User: The target is an Activator of Hsp90 ATPase 1 family protein from Microcella.

Target sequence: MGPQSSLTDMTDVSPSGFRSVRDIAATPERVWEVLTTPSAFATWFGTDDASIDQRDTVMFELAGAEANGCSLTLSQTGGGLDADGYAQAAAGWAGFVDVIERLAAG

Starting nanobody, numbered sequentially: QVQLQESGGGLVQPGGSLRLSCAASGSGIPGNIVGWYRQAPGKQREPVAISIVRRILIYAEPVKGRFTISRDNAQNKVYLQMNSLKPEDTAVYYCWLQNPDDDEASWGQGTQVTVSS

Advisor: All structures and binding outcomes here are computed, not measured.

User: I need a binder at least as good as this parent. Does a mutant with proline in place of Ile52 and arginine in place of Ile58 qualify?

Advisor: No, it is predicted to fall far short, with no reliable binding arrangement. The parent's Ile52 touches target Phe41, and its Ile58 sits among target Trp32, Leu35, Phe60 and Leu62. Burying a charge there could be costly, as could proline's backbone constraint.

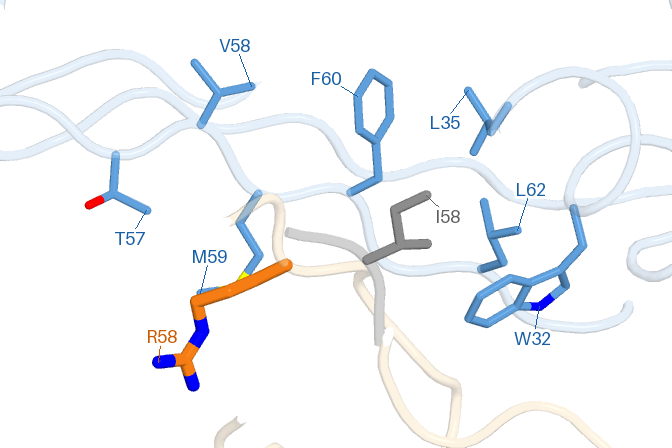
Arginine in place of Ile58, overlaid on the parent's pose near target Trp32 and Phe60 (old side chain gray, new orange, target blue). Here and below, any dashes link polar atoms that lie close in one sampled model; some don't hold up in repeat predictions, and the text doesn't count them.

User: How does isoleucine in place of Leu57 compare with the parent?

Advisor: Behind it in predicted binding. Both residues touch target Thr57 and form backbone hydrogen bonds with target Val58 and Phe60, so the contacts leave the loss unexplained.

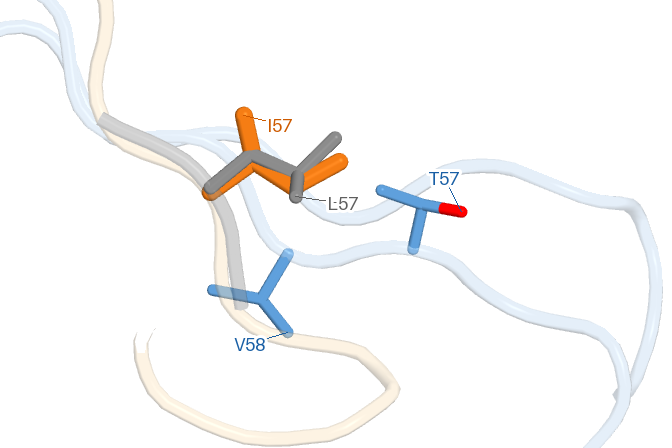
Isoleucine in place of Leu57, beside target Thr57 and Val58.

User: Do alanine in place of Tyr59 and aspartate in place of Asn99 reduce affinity?

Advisor: Yes, predicted affinity drops. Alanine keeps the backbone bonds to target Phe60 and Leu62 but loses the ring's contact with target Met59, and binder Ile58 leaves target Leu62. Either residue at 99 only grazes target Pro38, so I suspect the missing ring.

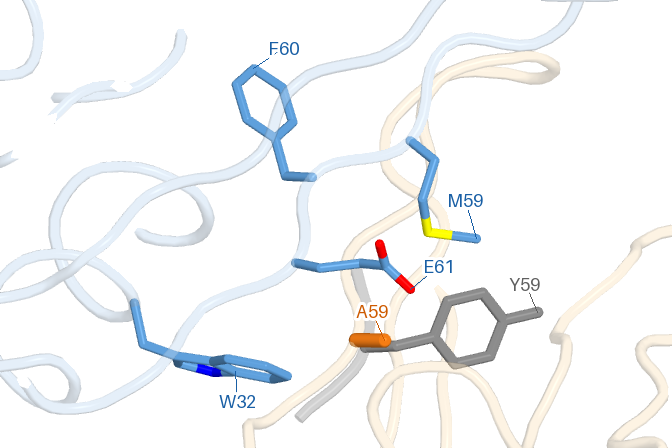
Alanine in place of Tyr59, near target Met59 and Phe60.

User: Does valine in place of Ile58 hurt binding?

Advisor: No, it is predicted to help, and this mutant becomes the parent. Valine keeps the same four hydrophobic partners, while binder Val53 gains target Phe41 and Asp49. The smaller side chain may let CDR2 settle closer.

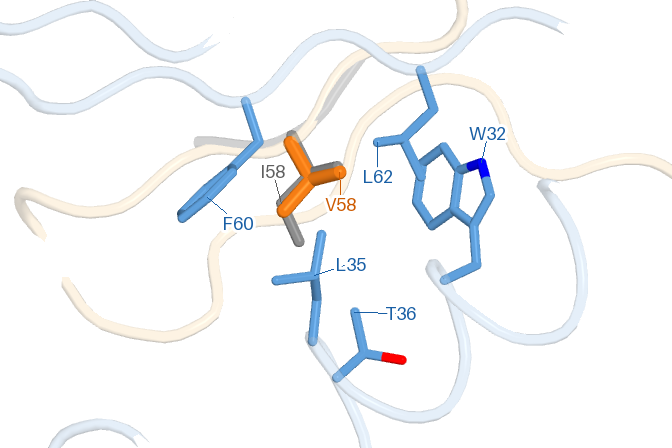
Valine in place of Ile58, among target Trp32, Leu35, Phe60 and Leu62.

User: What would you expect from serine in place of Ile56 and leucine in place of Tyr59?

Advisor: Probably much weaker binding; the prediction finds no convincing complex. The parent's Ile56 nestles against target Phe41, Phe45, Ile52 and Phe60, a greasy pocket that small, polar serine would fill poorly. Losing the ring against target Met59 may also contribute.

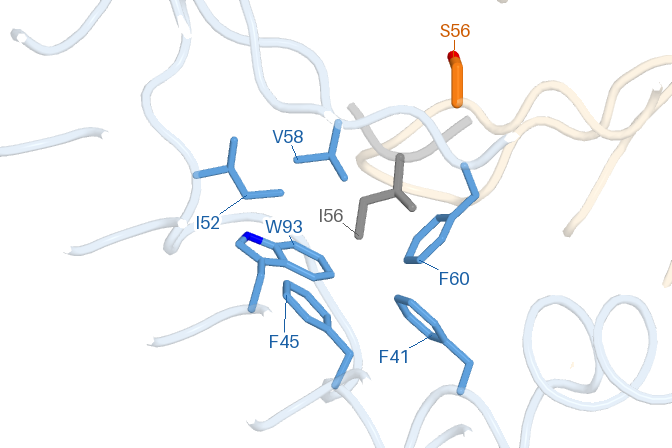
Serine in place of Ile56, overlaid on the parent's pose near target Phe41, Phe45 and Phe60.

User: Does binding survive leucine in place of Ile52 and asparagine in place of Arg55?

Advisor: Yes, predicted binding is intact, though the parent stays. Leucine keeps target Phe41 and trades target Leu35 for Thr36 and Trp44. Asparagine gives up a salt bridge to target Asp49 but hydrogen-bonds to the target backbone at Gln54 and Asp56, perhaps compensating.

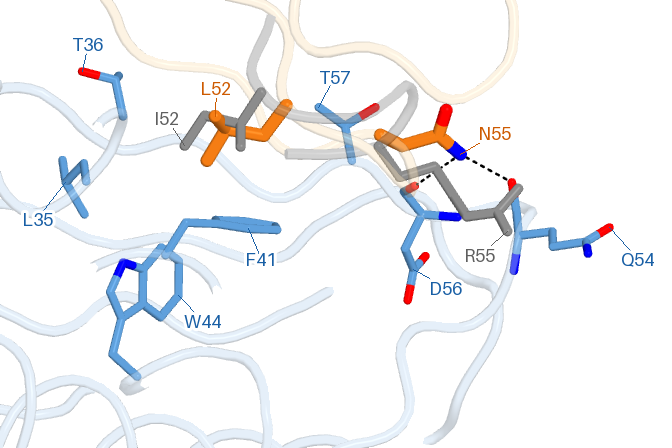
Leucine in place of Ile52 and asparagine in place of Arg55, near target Phe41, Trp44 and Gln54.

User: Does a mutant with arginine in place of Val53 and valine in place of Pro100 at least match the parent?

Advisor: Yes, it is predicted to surpass it by far, and both substitutions carry forward. Arginine keeps target Phe41 and adds a salt bridge to target Asp49, while valine touches target Pro38 as proline did. The charge pairing may help, but the two effects cannot be separated.

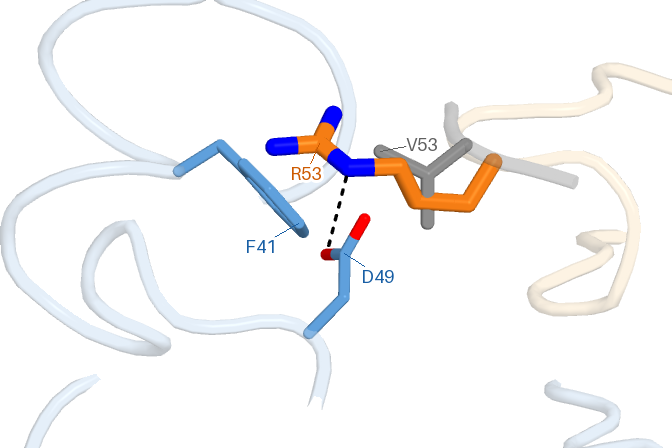
Arginine in place of Val53, beside target Phe41 and Asp49.

User: How do asparagine in place of Arg55 and arginine in place of Gln98 stack up?

Advisor: Ahead in predicted binding, giving a new parent. Asparagine swaps hydrogen bonds to target Gln54 and Thr57 for one to target Asp56's backbone. Arginine keeps target Pro38 and hydrogen-bonds to target Thr37, while binder Asp103 now bonds to target Ser39. That polar network in CDR3 could explain the gain, though neither substitution is isolated.

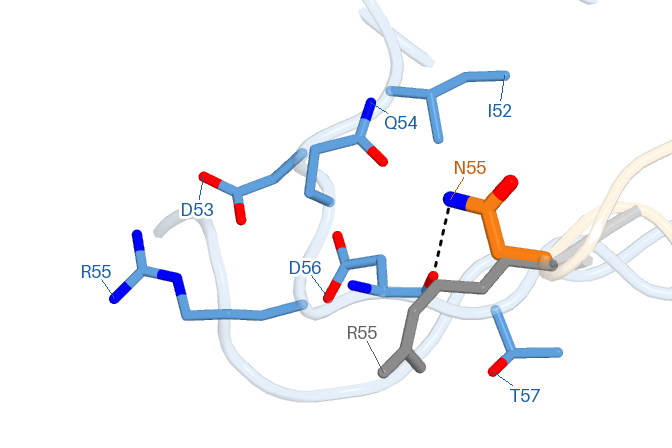
Asparagine in place of Arg55, near target Gln54, Asp56 and Thr57.

User: Does lysine in place of Arg53 reduce affinity?

Advisor: No, predicted affinity holds, and the parent stays. Its Arg53 now touches only target Phe41, without the salt bridge, and lysine's long carbon chain makes the same contact.

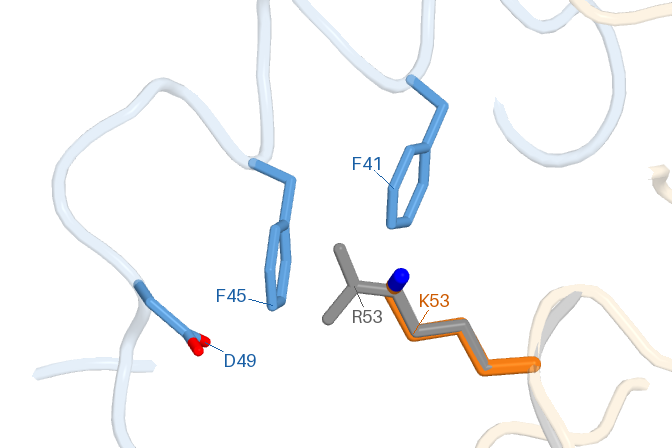
Lysine in place of Arg53, near target Phe41 and Asp49.

User: Do tryptophan in place of Ile50 and phenylalanine in place of Arg98 hurt?

Advisor: Yes, severely in the prediction, which yields no dependable pose. The parent's Ile50 lies against target Trp32 and Thr36, where tryptophan may be too bulky. Phenylalanine also cannot make arginine's hydrogen bond to target Thr37.

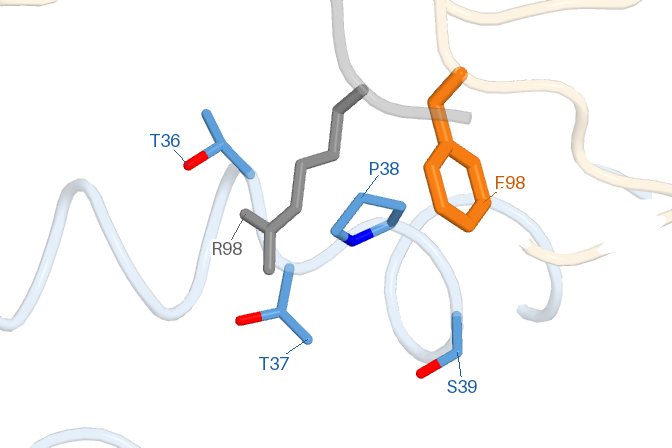
Phenylalanine in place of Arg98, near target Thr37 and Pro38.

User: What should isoleucine in place of Arg53 do to binding?

Advisor: Probably nothing, by the prediction, so the parent remains. Isoleucine still touches target Phe41, and binder Ile56 picks up target Phe60 and Trp93. In this parent, position 53 apparently needs no charge.

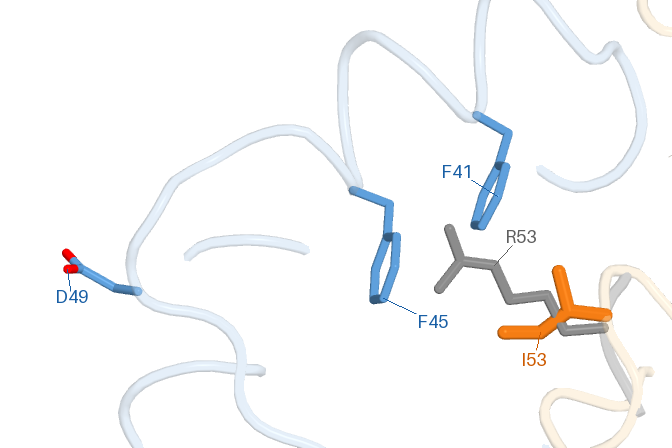
Isoleucine in place of Arg53, near target Phe41 and Phe45.

User: Does binding withstand valine in place of Ile52 and histidine in place of Arg54?

Advisor: Yes, modelled binding is intact, and neither is adopted. Valine loses target Leu35 but keeps Phe41, and histidine still offers target Gln54 a hydrogen bond.

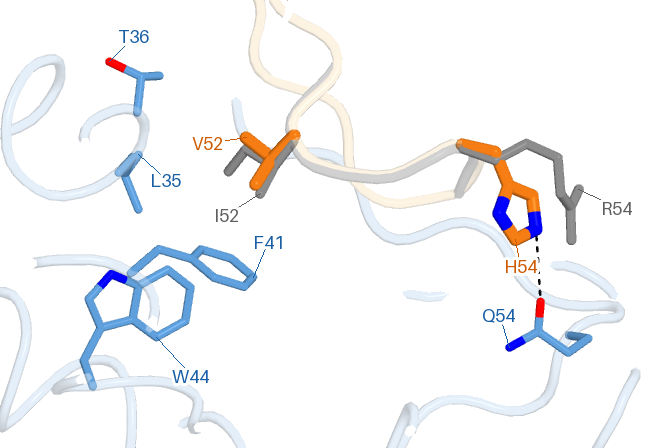
Valine in place of Ile52 and histidine in place of Arg54, near target Phe41 and Gln54.

User: Is glutamate in place of Ile56 at least as good as the parent?

Advisor: No, predicted binding falls short. Glutamate keeps target Val58 but loses target Phe45 and Ile52, and binder Asn55 loses its bond to target Asp56. A carboxylate likely suits this hydrophobic pocket poorly.

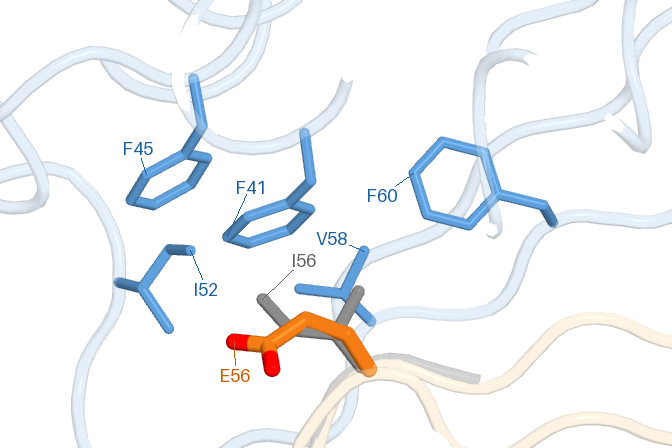
Glutamate in place of Ile56, near target Phe45, Ile52 and Val58.

User: Where does asparagine in place of Asp103 stand?

Advisor: Roughly level in predicted binding, so aspartate stays. Asparagine loses contact with target Thr37 and Pro38 but still hydrogen-bonds to target Ser39, suggesting the charge is dispensable.

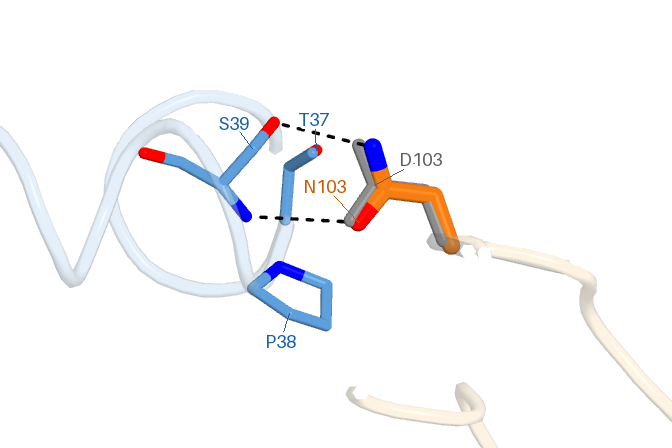
Asparagine in place of Asp103, beside target Ser39.

User: Do methionine in place of Ile33 and lysine in place of Arg53 lower affinity?

Advisor: No, computed affinity is about the same, and the parent stands. Methionine adds target Thr37 and Phe41 to isoleucine's Thr36 and Pro38, while lysine keeps target Phe41. The longer reach brings no evident benefit.

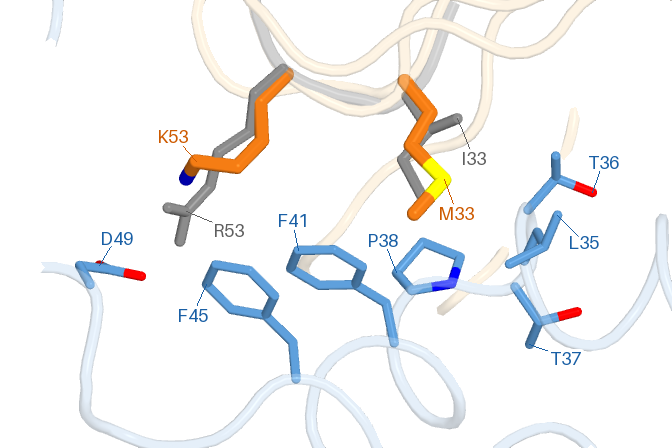
Methionine in place of Ile33 and lysine in place of Arg53, near target Thr36, Pro38 and Phe41.

User: Do valine in place of Ile33 and asparagine in place of Arg54 harm binding?

Advisor: No, predicted binding is essentially unchanged, as is the parent. Valine keeps target Thr36 but loses Pro38, and asparagine drops the bond to target Gln54 without finding a lasting partner. Both lost contacts seem expendable.

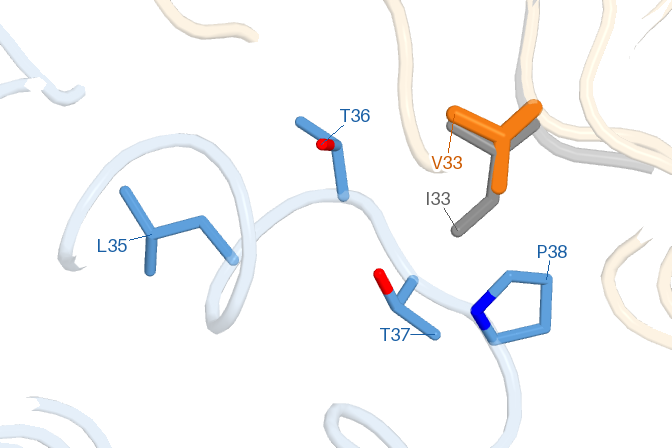
Valine in place of Ile33, near target Thr36 and Pro38.

User: What do you expect from isoleucine in place of Arg53 and phenylalanine in place of Tyr59?

Advisor: Probably no change in binding, so the parent is kept. Isoleucine again meets target Phe41. Phenylalanine preserves the contact with target Met59 and both backbone bonds, so tyrosine's hydroxyl looks unnecessary.

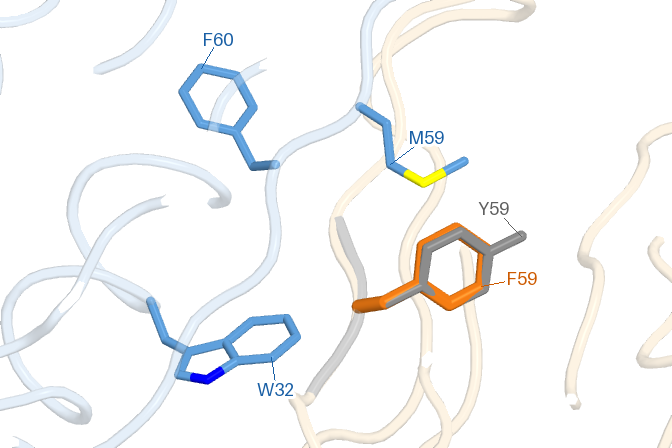
Phenylalanine in place of Tyr59, beside target Met59.

User: Does binding survive leucine in place of Ile52 and isoleucine in place of Arg98?

Advisor: Yes, it is predicted to hold, without displacing the parent. Leucine again trades target Leu35 for Thr36 and Trp44. Isoleucine keeps target Pro38 but loses the Thr37 hydrogen bond, so that bond is either modest or offset by new packing.

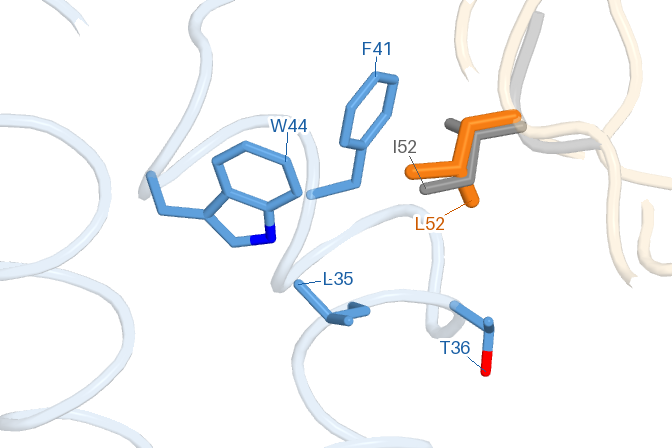
Leucine in place of Ile52, near target Thr36, Phe41 and Trp44.

User: Which design is best overall?

Advisor: The current parent, predicted to bind far better than the start. It carries Arg53, Asn55, Val58, Arg98 and Val100.

Its sequence: QVQLQESGGGLVQPGGSLRLSCAASGSGIPGNIVGWYRQAPGKQREPVAISIRRNILVYAEPVKGRFTISRDNAQNKVYLQMNSLKPEDTAVYYCWLRNVDDDEASWGQGTQVTVSS

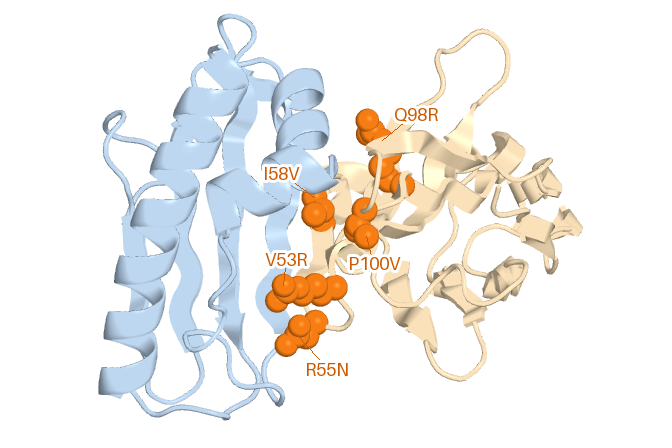
The final complex, with target pale blue, binder pale orange and changed side chains as orange spheres.

User: What does this target want from a binder?

Advisor: The predictions favor a strand that pairs with the target's, with binder positions 55, 57, 59 and 61 making backbone bonds to target Val58, Phe60 and Leu62. Its side chains should be hydrophobic: isoleucine at 56 against target Phe45 and Ile52, leucine rather than isoleucine at 57, valine at 58 against target Trp32 and Leu35, and an aromatic ring at 59 against target Met59.

Binder positions 52 and 53 cover target Phe41, with 52 accepting several aliphatic residues and 53 arginine, lysine or isoleucine. In CDR3, positions 98 and 100 rest on target Pro38, and 103 suits a hydrogen-bond partner for target Ser39. Binder positions 33 and 54 are permissive.

The predictions argue against glutamate at 56. They also caution against serine there, tryptophan at 50, proline at 52, arginine at 58, a non-aromatic residue at 59 and phenylalanine at 98, although each of those appears only alongside another substitution.